The target was the bacterial valyl-tRNA synthetase tRNA-binding arm domain-containing protein.

Target sequence: MPLRELAAELYRLTRKVEDLEKRLAALGSAPSPERTTLEAELFQAKKDRDHLRKVLEAKKEKPLV

Starting minibinder sequence: GPEEDSSDALRNFLEVLEIIFDFIVDSARRNGLDADDAEEQFDEVTADLRDIALAEAAAAGDEEAVREIRRVNARDRRRVRNRIRRLRRRSR

Computed backbone of the complex, before any changes:
């Protein structure tokens, strides 16, 4: 994946994480199927974001190509 | 505490921009890119990220965020150039 696309995707994932955190906060603390779904989505979004950060770190050791 | 922030696009843009700034400077050091090449790569790499953030800030009606995204991107482009110029002087 080109670096330009990685940067754009990292932005999108960072925004997604923040949106999910806000939606969970607005939902309140009571257990519900909606809460469980948002928690799973947030976990996956954070995992994807952290993965892209690791990919970017690996690219630091190579020339931009 | 305060839970609402009208600058979500700006804040997230700044976060990613800093990561890309560090990346470009580190890459230019390792690969001997001159200041012009590093600046051009920074602009090229951040183009899509910037356009997405601008569109989102504009859609939210956050005129201040739109101006700030543009200003900081231009400033960091120049920061890349200046940092590489400084590194080249020290190595010589």
């Amino acid at each position: 994946m080109p670096l330009r696309e990685l940067a754009a995707e990292l932005y999108r994932l960072t925004r997604k994480v923040e949106d999910l955190e806000k939606r969970l906060a607005a939902l309140g603390s009571a257990p519900s199927p909606e809460r469980t779904t948002l928690e799973a989505e947030l976990f996956q979004a954070k995992k994807d974001r952290d993965h892209l950060r690791k990919v970017l770190e690996a690219k630091k050791e190579k020339p931009l190509v | 505490g305060p839970e609402e922030d009208s600058s979500d696009a700006l804040r997230n843009f700044l976060e990613v921009l800093e990561i890309i700034f560090d990346f470009i400077v580190d890459s230019a050091r390792r690969n001997g890119l001159d200041a012009d090449d590093a600046e051009e790569q920074f602009d090229e790499v951040t183009a899509d990220l910037r356009d997405i953030a601008l569109a989102e800030a504009a859609a939210a009606g956050d005129e201040e965020a739109v101006r700030e995204i543009r200003r900081v991107n231009a400033r960091d482009r120049r920061r890349v150039r200046n940092r590489i110029r400084r590194l080249r002087r020290r190595s010589r």

All structures and outcomes described here were predicted rather than measured, and may not reflect real binding.

In our computational screen, the binder replacement Asn31→Gly was predicted to weaken binding. Asn31, in the first helix, had rested against target Pro63, whereas glycine made no lasting contact. New packing elsewhere, on target Leu3, Arg4 and Arg15, did not compensate. Both the missing side chain and glycine's tendency to loosen helices may have contributed. The starting design remained the parent sequence, the best so far and the basis for the next variant.

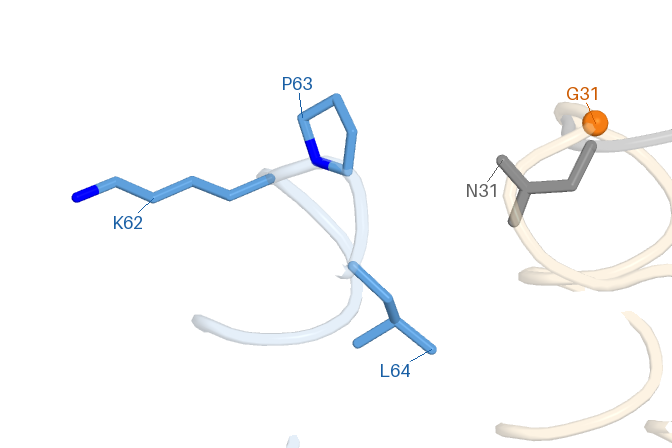
Asn31→Gly beside target Lys62, Pro63 and Leu64, with the old side chain in gray, the new one in orange and target residues in blue. Each close-up shows one of several predicted models, with close polar atoms joined by dashes; the description keeps to bonds found in a majority of the models.

With Asn12→Leu in its first helix, the binder was expected to engage the target much as before. Leucine preserved the packing against target Tyr11, Thr14 and Arg15 but exchanged a hydrogen bond to Glu18 for simple contact. Elsewhere, a salt bridge formed to target Arg15 and one to Lys60 disappeared. The changes apparently balanced, and the replacement was not kept.

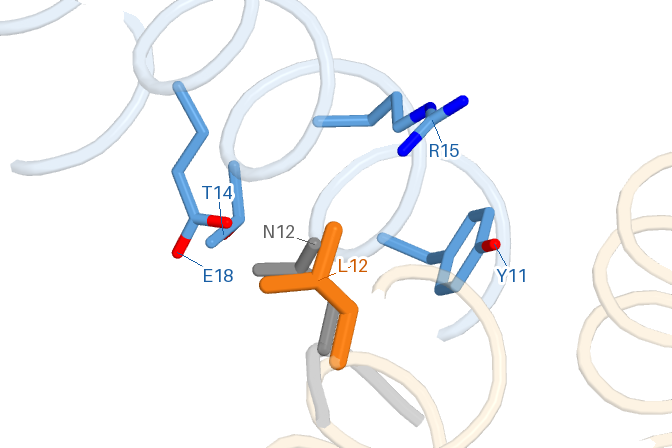
Asn12→Leu with target Tyr11, Thr14, Arg15 and Glu18.

For the Ile24→Val variant, the modelled interface bound about equally well. This first-helix isoleucine had only grazed target Leu3, so the shorter valine gave up little in losing touch with it. Ile24 stayed.

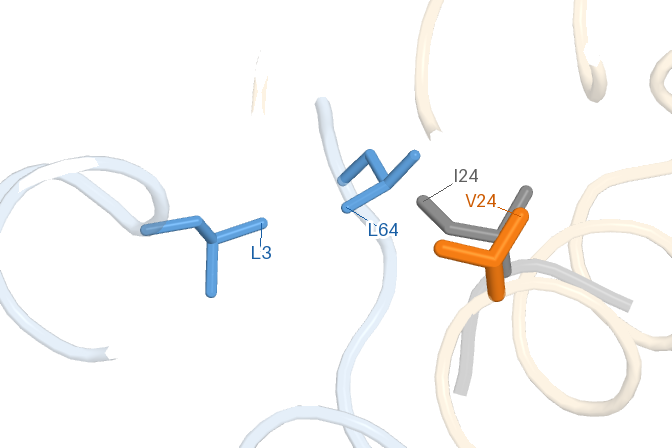
Ile24→Val near target Leu3 and Leu64.

In the screen, Glu3→Gln was predicted to leave binding essentially unchanged. Neither side chain, near the binder's amino terminus, held any contact with the target, which probably explained why the charge mattered so little. The parent sequence was retained.

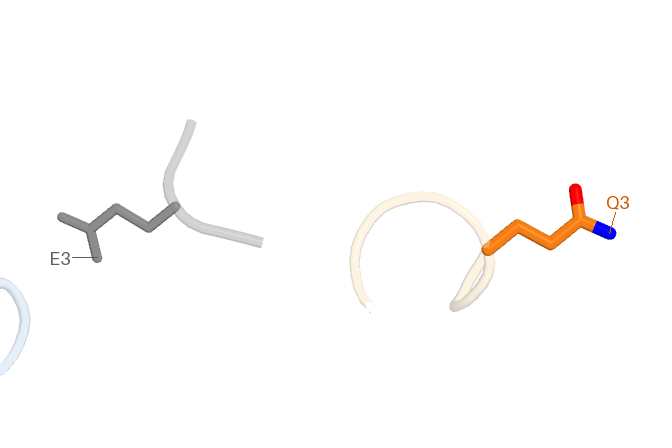
Glu3→Gln, with the old binder overlaid on the new pose and no target residue near enough to draw.

Carrying Asp8→Tyr, the binder was predicted to bind about as readily as before. In the first helix, Asp8 had formed a salt bridge with target Lys22 while lying close to the like-charged Glu18. Tyrosine packed against both, and binder Leu49 lost contact with target Tyr11. Removing an attraction and a repulsion together may have been an even trade, and Asp8 remained.

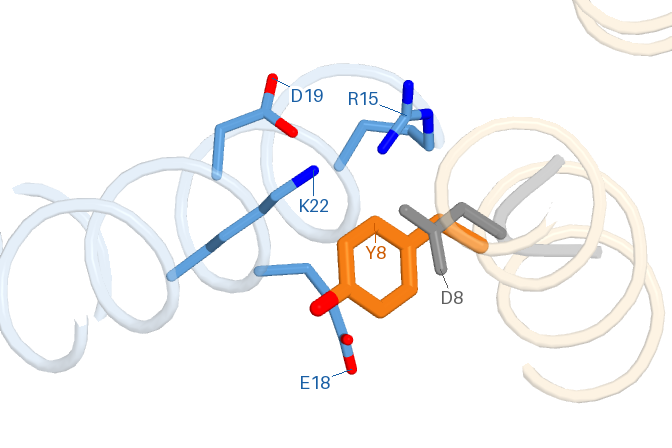
Asp8→Tyr with target Arg15, Glu18, Asp19 and Lys22.

For the Val16→Glu variant, computed binding hardly differed. Glutamate kept the first-helix valine's contacts with target Leu10 and Tyr11, reached Ala7 and hydrogen-bonded to the Tyr11 backbone. Other contacts shifted: backbone hydrogen bonds appeared at binder Asp5 and Ala9, while salt bridges to target Arg53 and Lys60 were lost. The site seemed to accommodate a flexible side chain without net benefit, and valine was kept.

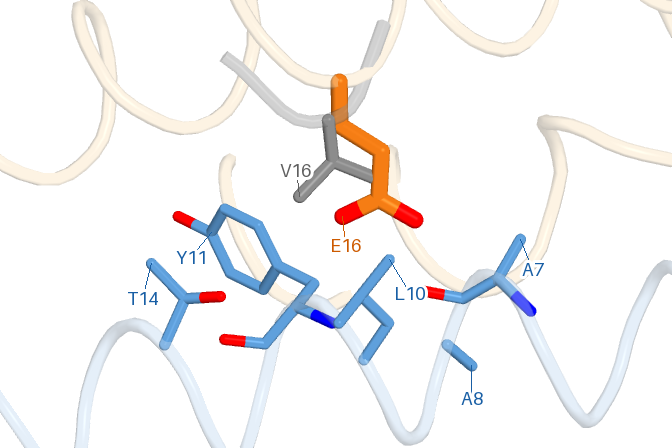
Val16→Glu among target Ala7, Leu10, Tyr11 and Thr14.

The screen predicted that Asp48→Ile would weaken binding greatly. Asp48, in the second helix, had lain against target Arg4 and formed a salt bridge with it. The variant could not be placed reliably on the target, so its contacts were unknown, but depriving the arginine of its acidic partner was a plausible cause. The replacement was discarded.

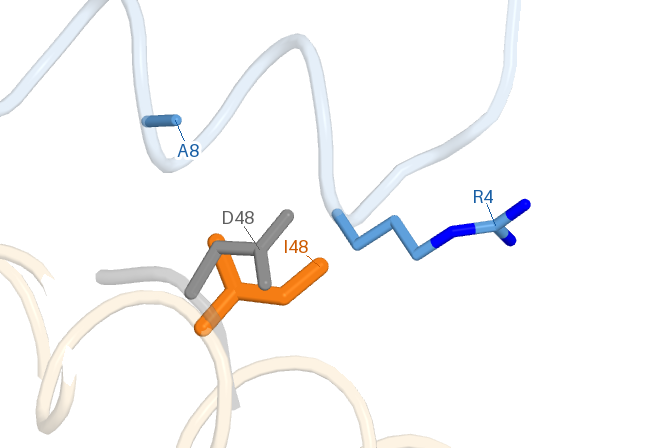
Asp48→Ile beside target Arg4 and Ala8.

With Ile19→Glu, the binder was expected to bind the target more readily. Isoleucine at this first-helix position had merely brushed target Leu10, Arg53 and Leu56, whereas glutamate formed a salt bridge with Arg53. A complementary charge appeared to be worth more here than marginal hydrophobic contact. This variant became the parent sequence.

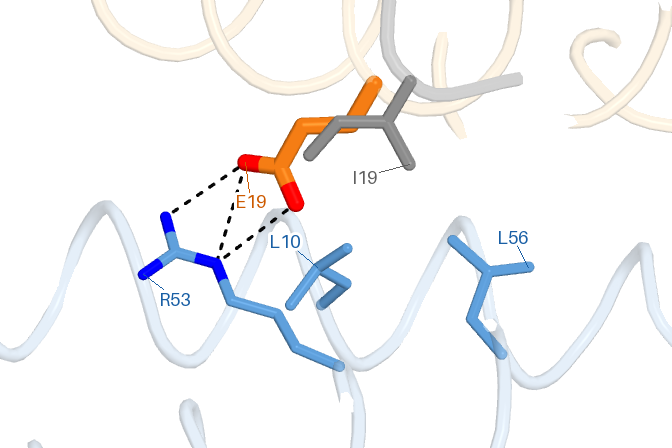
Ile19→Glu with target Leu10, Arg53 and Leu56.

For the Val16→Trp variant, predicted binding was far worse. Valine had fitted against target Leu10 and Tyr11, and with tryptophan no dependable arrangement of the complex emerged. Since glutamate had been tolerated here, the likeliest difficulty was the bulk of the rigid indole ring between the helices. Val16 was retained.

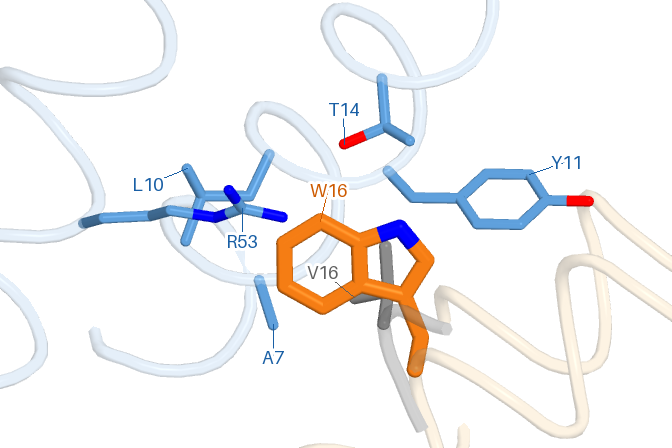
Val16→Trp among target Ala7, Leu10, Tyr11, Thr14 and Arg53.

In our screen, Arg11→Tyr was predicted to make little difference to binding. Binder Arg11, in the first helix, had paired with target Glu18 but also sat near the positive Lys22, and tyrosine engaged neither. As at binder position 8, a favorable and an unfavorable interaction may have been lost together. The parent sequence stood.

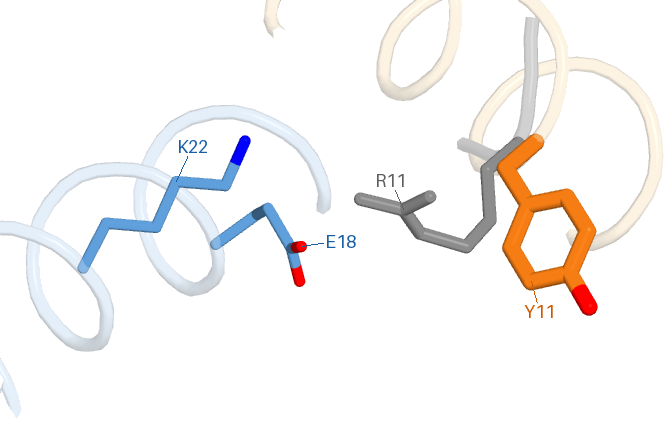
Arg11→Tyr near target Glu18 and Lys22.

Bearing Ala9→Ile, the binder was predicted to bind more readily. The small first-helix alanine had scarcely reached target Tyr11 and Arg15, while isoleucine packed against Arg15, whose hydrocarbon stem can support a nonpolar neighbor. That gain apparently outweighed the loss of binder Asn12's contact with target Tyr11 and of binder Glu15's salt bridge to target Arg53. Ile9 joined Glu19 in the parent sequence.

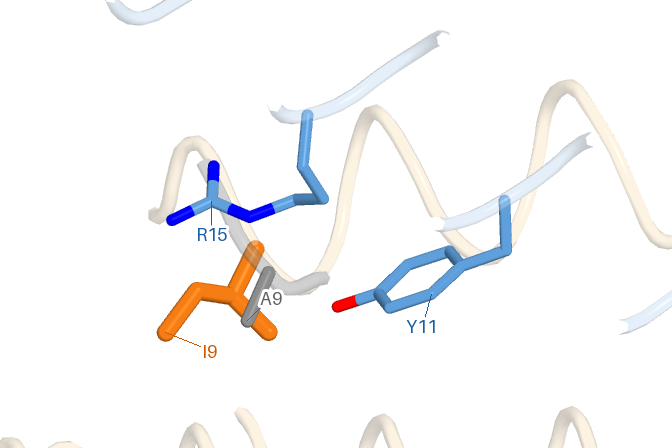
Ala9→Ile beside target Tyr11 and Arg15.

For the Asn12→Leu variant of this newer parent sequence, the modelled interface bound worse. Asn12 now hydrogen-bonded to target Arg15 as well as packing against it and Thr14. Leucine kept the packing and reached target Glu18, but could not supply the bond. The same replacement had been neutral earlier, suggesting that asparagine's value depended on its surroundings and bonding partner. It was again set aside.

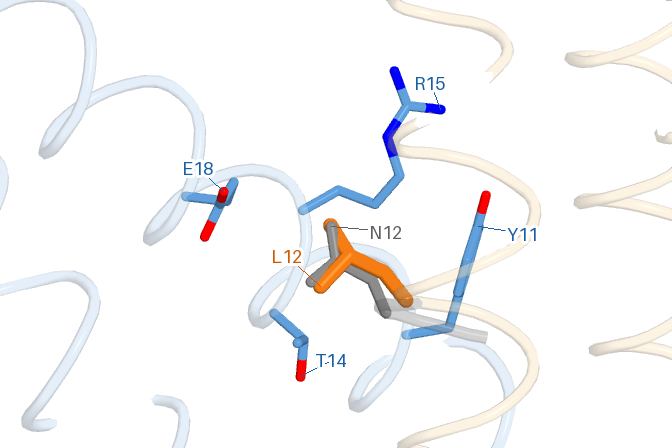
Asn12→Leu amid target Tyr11, Thr14, Arg15 and Glu18.

In the computational screen, Asn31→His was predicted to strengthen binding. By this stage Asn31 only skimmed target Lys62 and Leu64. Histidine hydrogen-bonded to the backbone of target Lys60 and lay against Lys62 and Pro63 in the adjoining loop. Binder Arg30 also gained a salt bridge to target Glu61, although it approached the like-charged Lys60. A polar ring seemed to offer both bonding and packing surface, which glycine had lacked. His31 was carried forward.

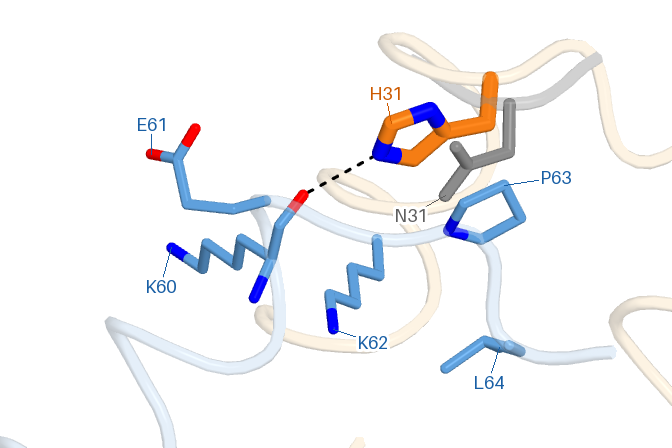
Asn31→His with target Lys60, Glu61, Lys62, Pro63 and Leu64.

With Asp48→Glu, the binder was expected to bind much as before. Glutamate still touched target Arg4 and added contact with Ala8, but its salt bridge went to Arg12 instead. Set against the isoleucine variant, this suggested that either acid could serve between these arginines. Asp48 stayed.

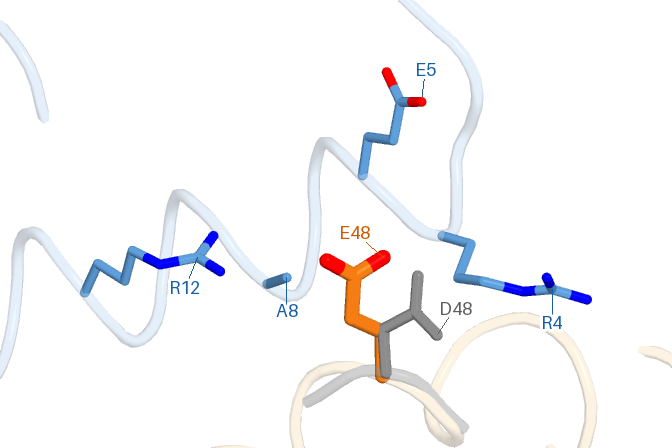
Asp48→Glu near target Arg4, Glu5, Ala8 and Arg12.

For the Leu33→Met variant, computed binding was about the same. Both side chains, in the loop after the binder's first helix, rested on target Leu64, as might be expected of similar hydrophobic residues. Binder Ile52 lost contact with target Ala8 at no evident cost. Leucine was retained.

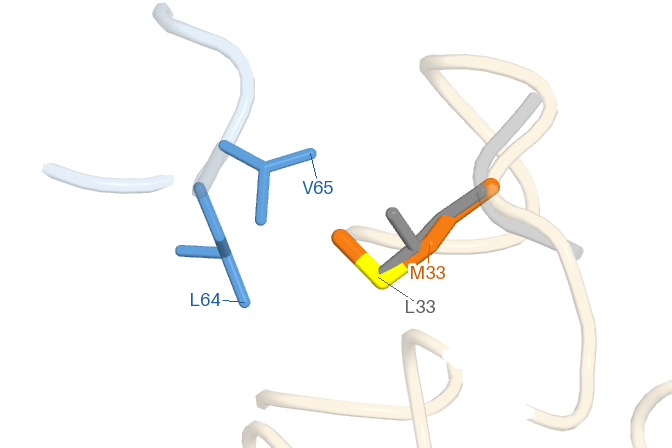
Leu33→Met beside target Leu64 and Val65.

The screen predicted no appreciable change in binding for Ile20→Leu. Leucine maintained this first-helix position's contact with target Ala7 and extended to Leu56, while binder Leu49 lost its own contact with Ala7. Packing seemed to have been merely redistributed, and the parent sequence stood.

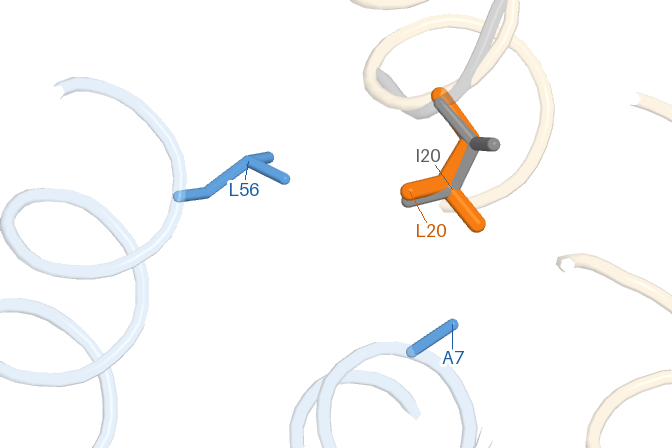
Ile20→Leu with target Ala7 and Leu56.

Carrying Phe23→Gln, the binder was predicted to bind less readily. From the first helix, the phenyl ring had contacted target Leu3, Leu56, Lys59, Lys60 and Leu64, of which glutamine kept only Leu56 and Lys60. Shifts elsewhere, including a restored salt bridge from binder Glu15 to target Arg53, did not make up the difference. The smaller, polar amide probably filled this leucine-rich site poorly, and Phe23 was kept.

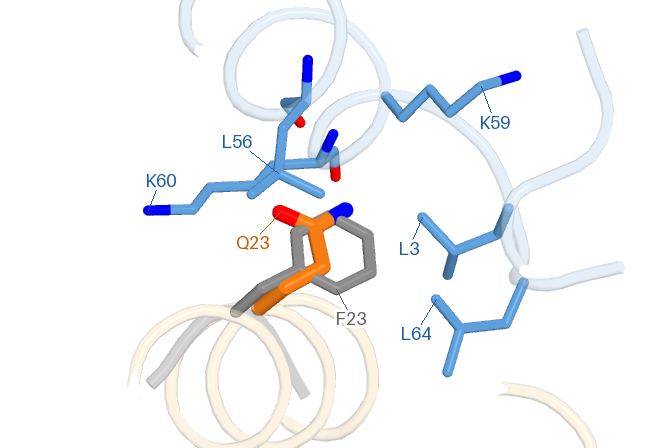
Phe23→Gln among target Leu3, Leu56, Lys59, Lys60 and Leu64.

For the Val45→Ala variant, the modelled interface bound much the same. Alanine in the second helix still reached target Leu3, although binder Leu49 lost touch with target Ala7. Valine's extra bulk therefore seemed dispensable, but the replacement brought no gain and was not adopted.

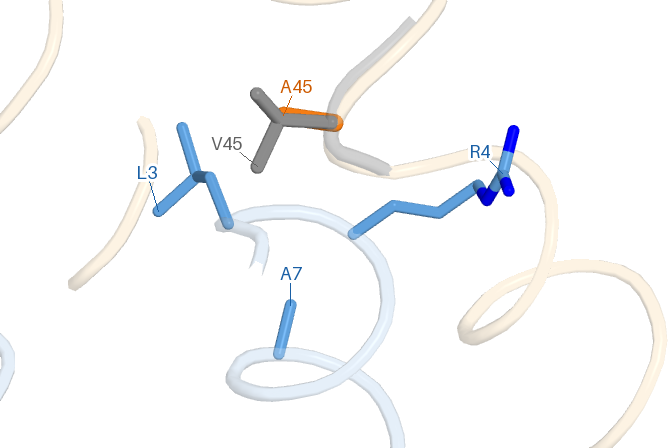
Val45→Ala near target Leu3, Arg4 and Ala7.

The best design combined Ala9→Ile, Ile19→Glu and Asn31→His. It was predicted to bind far better than the starting design, and its interface was modelled with confidence.

Final sequence: GPEEDSSDILRNFLEVLEEIFDFIVDSARRHGLDADDAEEQFDEVTADLRDIALAEAAAAGDEEAVREIRRVNARDRRRVRNRIRRLRRRSR

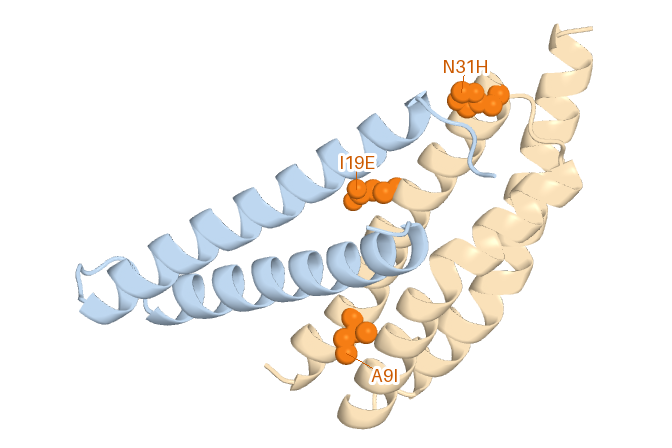
The final complex, with the target in pale blue, the binder in pale orange and the side chains that differ from the start as orange spheres.

Overall, the predictions favored a nonpolar center supported by complementary charges. On the binder, this meant a large hydrophobic ring at position 23 among the target's leucines, a modestly sized side chain at 16, glutamate at 19 facing target Arg53, and an acid at 48 within reach of target Arg4 or Arg12. Toward the ends of the first helix, they favored Ile9 and a hydrogen-bonding Asn12 against target Arg15, and His31 where the target's helix gave way to a loop. Binder Leu49, Ile52, Ala53 and Glu56 gathered around target Tyr11, though their importance was not tested.

The predictions argued against tryptophan at binder position 16, isoleucine at 48, glutamine at 23, glycine at 31, and leucine at 12 once asparagine there bonded to target Arg15. Conservative hydrophobic replacements at 20, 24, 33 and 45 offered no predicted advantage, nor did tyrosine at 8 or 11, where the original residues faced both a positive and a negative charge.